How does a small helical protein grip a surface where oily side chains lie among charges? That is the problem on this DUF2187 domain-containing protein from Vagococcus, whose site mixes leucines, a valine, a proline and a tyrosine with acidic and basic residues. A binder must cover the nonpolar patches without stranding the charges.

The target sequence: MEADKIEVGQTYTCESPLLKKSFKGTVEKIYDLSVLVDVHEFEDTDAKKVDDLNGRLVVPFYSVNPS

The starting design, an 88-residue minibinder: SEELKKRIKSLIKQISQIYKAASDLLKEFDDPEYEELKELLEMRYELAKKLAKEIKKGKIDDESAIEKLEDILFTMQMIYKVLKSEND

Computed backbone of the complex, before any changes:
């Protein structure tokens, strides 16, 4: 997703190598090529990892998709 | 196995190294914009320290420990990359 289209406080469909499935992440902060997201709405198979990661991930812009 | 234990030791060392590198950048910048990344970095490091204690006590199998340490290291590397790219 293009950097100028990503907004703090908005929820997007995200992907990460740390999780098996796509998830919904709410953007907490935007950096040069990445966002810090708060994870909500994740597949049950990822629940343990989301808990272990305290529900926060760094996601590059190319792994952020419009909802 | 001895190979898995060598991998664990290597991951712990890499986590310590990347923590110091990222922490040094955060101190150099001294910028509130990175406070959230600093919080995330510190949380991941605390998780690694807790995991190291569990490994020493034999409370977790080596393969599970490796997976968790790899996840921690990946996150810390991503934080480091963000901090480096903000300077490029």
């Amino acid at each position: 997703m293009e950097a100028d289209k990503i907004e703090v406080g908005q929820t997007y469909t995200c992907e990460s190598p740390l999780l098996k499935k796509s998830f919904k992440g709410t953007v907490e902060k935007i950096y040069d090529l990445s966002v810090l997201v708060d994870v909500h709405e994740f597949e049950d198979t990822d629940a343990k990892k989301v808990d272990d990661l305290n529900g926060r991930l760094v996601v590059p812009f190319y792994s952020v998709n419009p909802s | 196995s001895e190979e898995l234990k060598k991998r664990i030791k290597s991951l712990i060392k890499q986590i310590s190294q990347i923590y110091k590198a990222a922490s040094d950048l955060l101190k150099e910048f001294d910028d509130p914009e990175y406070e959230e990344l600093k919080e995330l970095l510190e949380m991941r490091y605390e998780l690694a320290k807790k995991l190291a204690k569990e490994i020493k006590k034999g409370k977790i199998d080596d393969e599970s420990a490796i997976e968790k340490l790899e996840d921690i290291l990946f996150t810390m590397q991503m934080i480091y990359k963000v901090l480096k790219s903000e300077n490029d």

Nothing here is measured in a lab: every structure and every outcome is a computed prediction. Substitutions are always in the binder.

## A loop glutamate

Glu33 sits in a loop and packs against the target's Lys29. Can you tell me whether binding gets better or worse with Glu33→Gln? Worse, the prediction says. The mutant has no convincing pose. Glutamine is similar in size but neutral, so the negative charge near Lys29 probably matters.

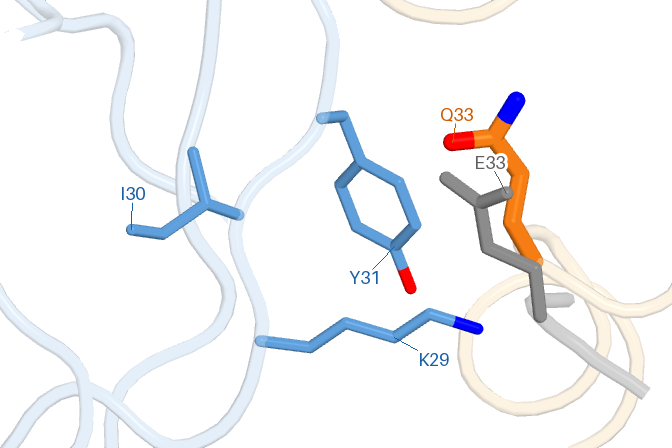
Glu33→Gln near the target's Lys29, Ile30 and Tyr31, with the old side chain gray, the new one orange and target residues blue. Here and below, any dashes link polar atoms that lie close in one sampled model; the description keeps to bonds found in a majority of the models.

## Between opposite charges

Glu36, in helix 2, forms a salt bridge with the target's Lys29 and touches Leu36, but lies near the like-charged Glu28. Would Glu36→Val bind better or worse than the current lead, still the starting design? Worse, as modelled, with no reliable placement. Losing the bridge seems to outweigh any relief from repulsion.

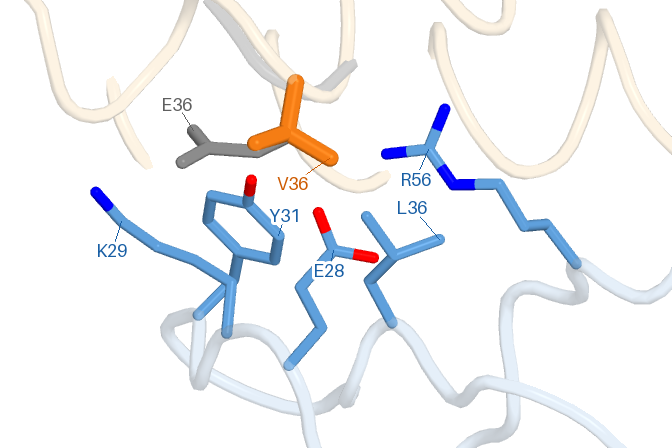
Glu36→Val laid onto the earlier pose, near the target's Glu28, Lys29 and Leu36.

## An aspartate in helix 3

Asp71 pairs with the target's Lys49 and rests against Leu18. How does Asp71→Leu look? Promising: predicted binding improves, and this mutant becomes the current lead.

Leu71 contacts the target's Leu18, Asp52 and Leu53, while the binder's Glu36 slips off Leu36. Between two leucines, burying nonpolar surface is apparently worth more than a salt bridge.

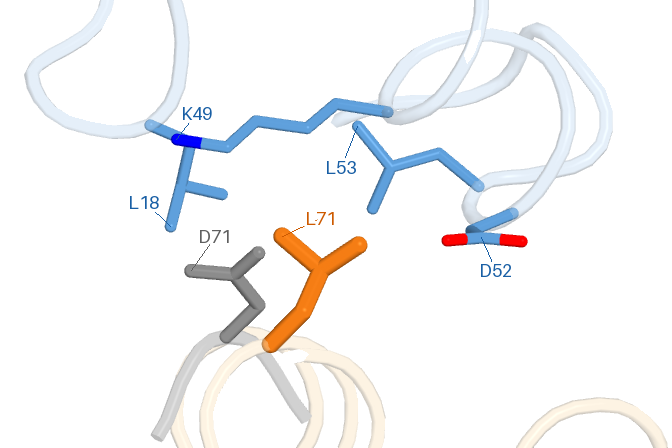
Asp71→Leu among the target's Leu18, Lys49, Asp52 and Leu53.

## Two neighbouring acids

Glu86, late in helix 3, touches the target's Asp32, acid against acid. Does Glu86→Gln weaken or strengthen the grip? Neither; the computed grip is essentially unchanged, and Glu86 stays. Glutamine hydrogen-bonds to Asp32, but the contacts don't explain why that brings no gain.

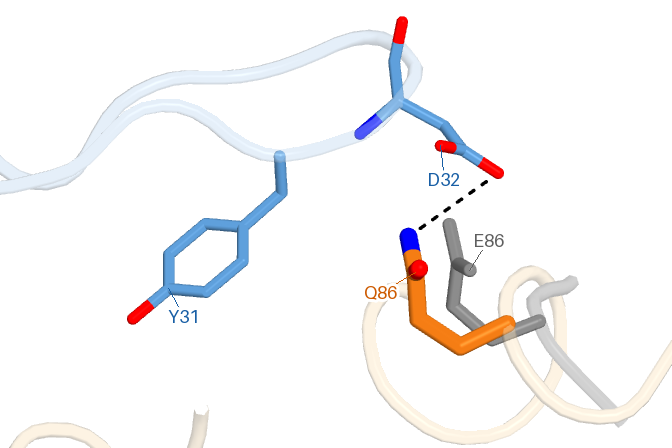
Glu86→Gln beside the target's Tyr31 and Asp32.

## Shorter side chains in helix 2

Glu36 bridges to the target's Lys29, while Arg44 packs on Leu53 and hydrogen-bonds to the backbone of Leu53 and Arg56. Would the binder do better or worse after Glu36→Asp with Arg44→Asn? Far worse, by prediction, and no dependable pose emerges. Both replacements may fall short of their partners, but this mutant cannot divide the blame.

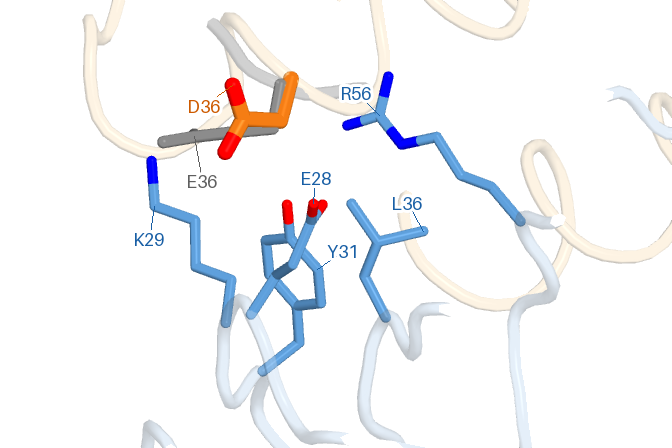
Glu36→Asp near the target's Glu28, Lys29 and Leu36.

## A serine near the end

Ser85, in helix 3, has no steady contact with the target. Up, down or flat: predicted binding after Ser85→Glu? Up, and the current lead now carries Glu85 alongside Leu71.

The glutamate lies against the target's Leu33. No salt bridge appears, so the benefit plausibly comes from its extra carbons.

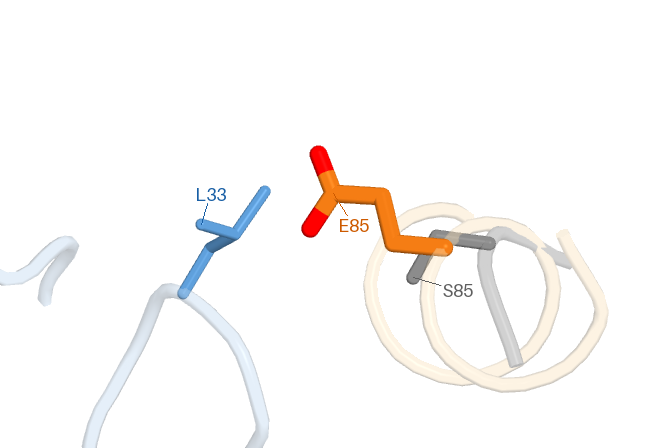
Ser85→Glu beside the target's Leu33.

## A valine against tyrosine

Val82, in helix 3, packs on the target's Tyr31. Does binding get better or worse with Val82→Met? Worse, most likely, according to the model.

Methionine still reaches Tyr31, but the binder's Glu85 loses the target's Leu33, while Glu86 gains a hydrogen bond to that leucine's backbone. The longer side chain may nudge the helix end out of position.

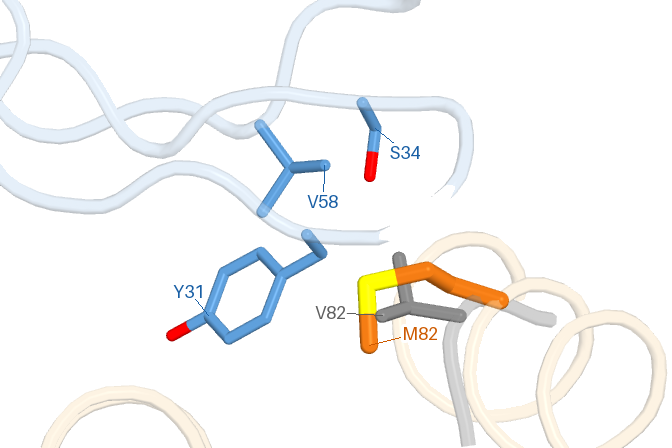
Val82→Met near the target's Tyr31, Ser34 and Val58.

## One carbon fewer

Glu36 currently touches the target's Leu36 and bridges to Lys29. Would Glu36→Asp alone bind better or worse than the current lead? Far worse, as computed, with no trustworthy pose.

Aspartate keeps the charge, so charge alone is not enough. Taken with valine, this suggests that the position needs an acid with glutamate's reach. This substitution could also account for the earlier double mutant's decline.

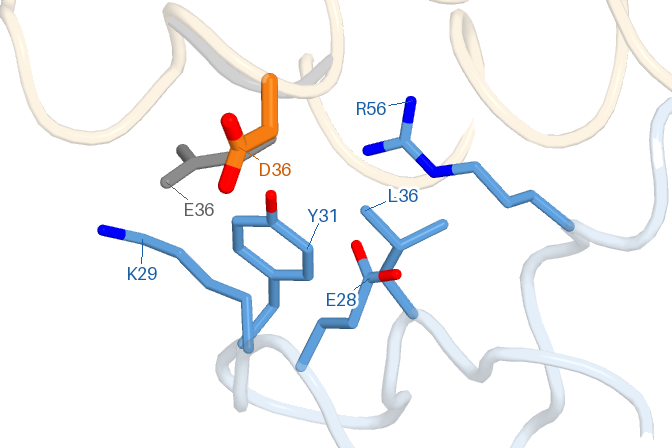
Glu36→Asp beside the target's Glu28, Lys29 and Leu36.

## A tyrosine and an arginine

Tyr34, in the loop, packs on the target's Tyr31, and Arg44 holds the backbone of Leu53 and Arg56. How does Tyr34→Leu with Arg44→His look? Very poor; predicted binding deteriorates sharply, and the model cannot settle on a pose.

Leucine gives up an aromatic ring, and histidine lacks arginine's length. Either could be responsible, since neither is tested alone.

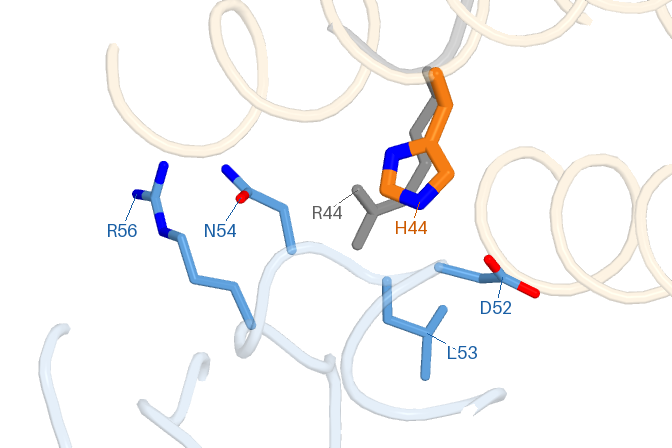
Arg44→His near the target's Asp52, Leu53, Asn54 and Arg56.

## Reversing a charge

Glu86 touches the target's Tyr31 and Asp32 and hydrogen-bonds to the Asp32 backbone. Does Glu86→Lys weaken or strengthen the grip? Neither, in the prediction, so the glutamate remains. Lysine only grazes Asp32. With acid, amide and base performing alike, charge seems to count for little here.

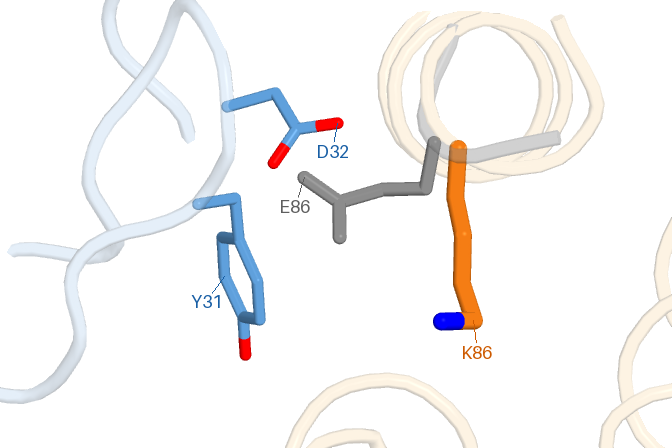
Glu86→Lys beside the target's Tyr31 and Asp32.

## Away from the interface

Asp61 lies in a loop and makes no lasting target contact. Would the binder do better or worse after Asp61→Glu? Worse, the model suggests. Glutamate makes no lasting contact either, yet the binder adopts a different pose. The contacts offer no explanation.

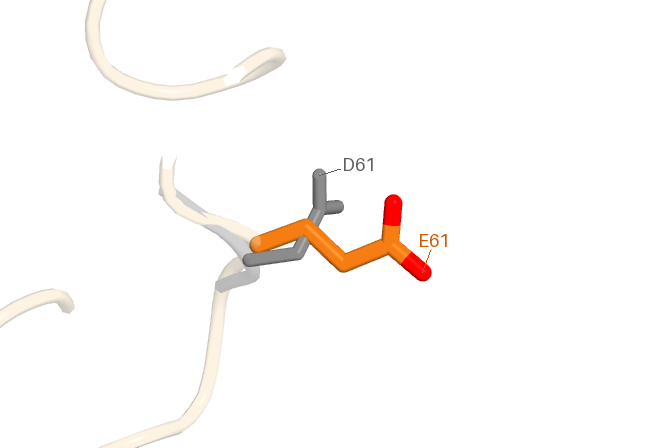
Asp61→Glu with the old binder laid onto the new pose and no target residue close enough to draw.

## A ring for a valine

Back to Val82, resting on the target's Tyr31. Up, down or flat after Val82→His? Far down, in predicted binding, and without a credible pose. Histidine is bulkier and more polar than valine. Considering methionine too, the space seems to suit a compact nonpolar group.

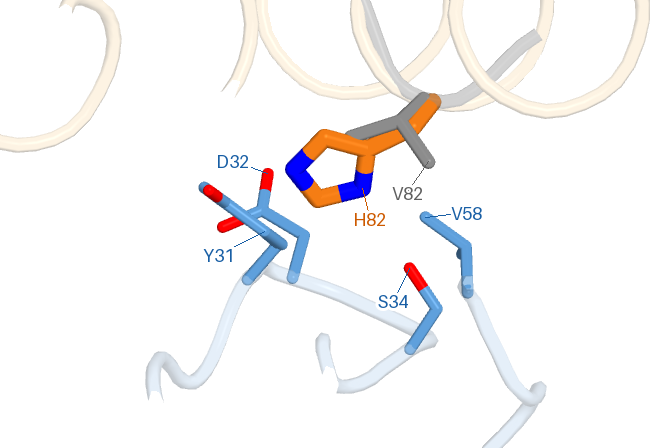
Val82→His laid onto the earlier pose, near the target's Tyr31, Ser34 and Val58.

## A leucine in helix 2

Leu47 only brushes the target's Asp52. Can you tell me which way binding goes with Leu47→Phe? It is predicted to get far better, and Phe47 joins the current lead.

The ring packs against Asp52, although the binder's Thr75 loses its packing on the target's Leu53. Phenylalanine probably fills space that leucine leaves open; even a charged residue offers surface to cover.

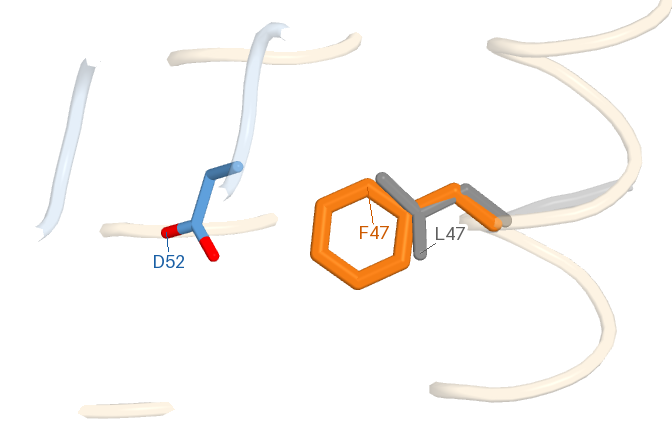
Leu47→Phe beside the target's Asp52.

## Acid or hydrocarbon

Glu85 lies on the target's Leu33. Would Glu85→Val bind better or worse than the current lead? About the same, as modelled, so Glu85 is kept. Valine also reaches Leu33, supporting the idea that glutamate's advantage over serine is packing rather than charge.

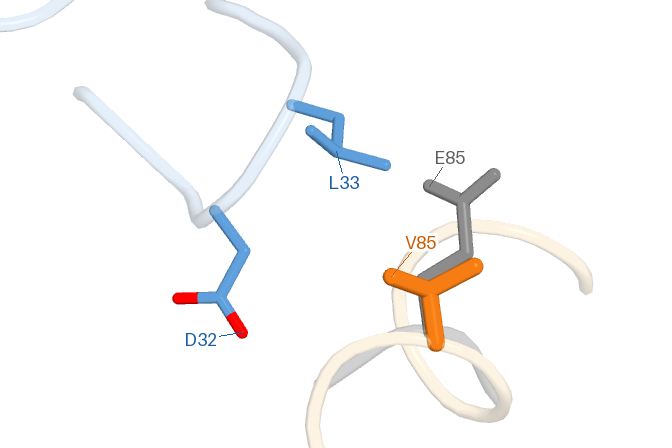
Glu85→Val near the target's Asp32 and Leu33.

## Facing an asparagine

Met43, in helix 2, touches the target's Asn54. How does Met43→Glu look? Unremarkable, with predicted binding unchanged, and methionine stays. Glutamate keeps the contact and adds a hydrogen bond to Asn54, which may only repay the cost of drawing a charge away from water.

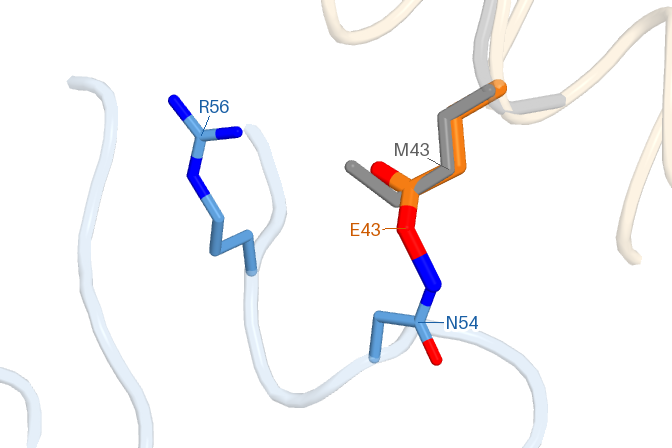
Met43→Glu near the target's Asn54 and Arg56.

## Larger side chains on two helices

Leu37, in helix 2, packs on the target's Tyr31, and Lys68, in helix 3, pairs with Asp52 near the like-charged Lys48. Does Leu37→Phe with Lys68→Arg weaken or strengthen the grip? It greatly weakens the computed grip.

The new residues keep Tyr31 and Asp52 as partners, but the pose shifts. The binder's Glu33, Val82 and Glu85 lose the target's Lys29, Tyr31 and Leu33, respectively. Crowding around Tyr31 is plausible, though arginine cannot be cleared.

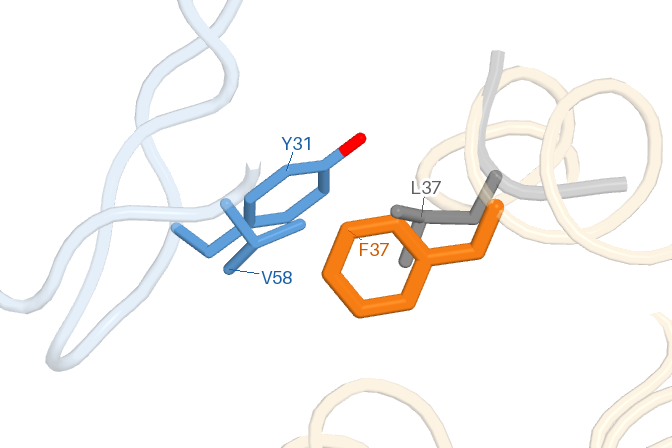
Leu37→Phe near the target's Tyr31 and Val58.

## Two changes along helix 3

Thr75 skims the target's Leu18 and Leu53, while Glu86 touches Tyr31 and Asp32. Would the binder do better or worse after Thr75→Ser with Glu86→Gln? Better, by prediction, and both are carried forward.

Ser75 packs on Leu18, and Gln86 keeps the hydrogen bond to the Asp32 backbone without the repulsion. The binder's Leu40 gains the target's Arg56, Met78 gains Pro17, and Leu71 trades Asp52 for Lys49. Dropping a methyl may let the helices settle closer. Gln86 alone was neutral, but in an earlier design, so the credit stays with the pair.

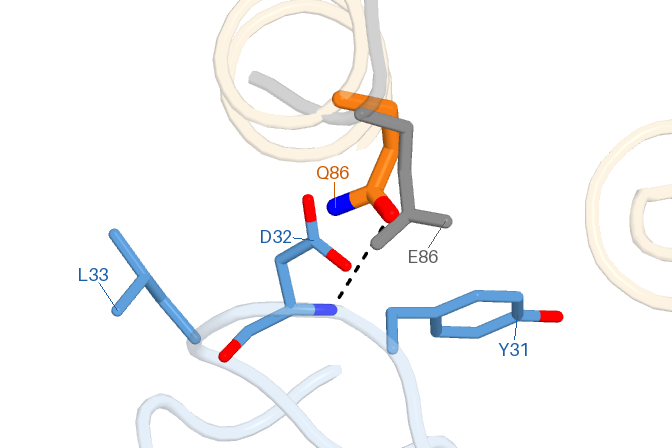
Glu86→Gln beside the target's Tyr31, Asp32 and Leu33.

## What the target wants

The best design carries Leu47→Phe, Asp71→Leu, Thr75→Ser, Ser85→Glu and Glu86→Gln. It is predicted to bind far better than the start, with a confidently modelled interface.

Its sequence: SEELKKRIKSLIKQISQIYKAASDLLKEFDDPEYEELKELLEMRYEFAKKLAKEIKKGKIDDESAIEKLELILFSMQMIYKVLKEQND

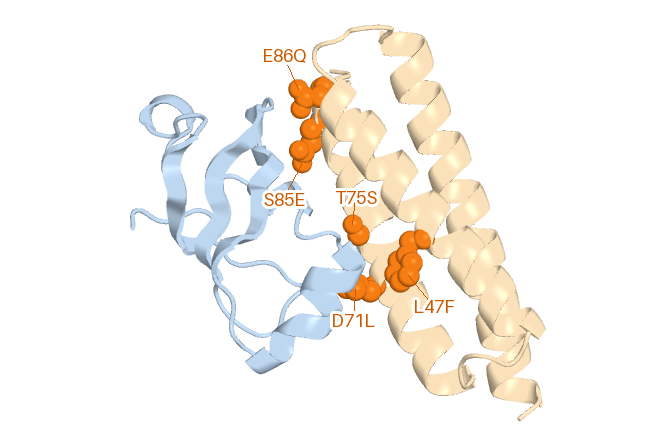
The final complex, with the target pale blue, the binder pale orange and side chains that differ from the start as orange spheres.

The predictions favor nonpolar packing along helix 3: leucine at binder position 71, with Phe74 and Met78, covering the target's Pro17, Leu18, Leu53 and Val58. They favor phenylalanine at 47 against the target's Asp52, compact valine at 82 against Tyr31, and a side chain at 85 that reaches Leu33. Serine at 75 is favored in company with Gln86.

Charge seems to matter most opposite the target's Lys29, where glutamate is preferred at both 33 and 36. The binder's Tyr34, Leu37, Arg44 and Lys68 are prudent to keep, though they are changed only in double mutants. Positions 43 and 86 tolerate the alternatives tried.

The predictions argue against neutralizing either glutamate by Lys29, shortening the one at 36, enlarging Val82, or assuming that a distant residue such as Asp61 is free to change.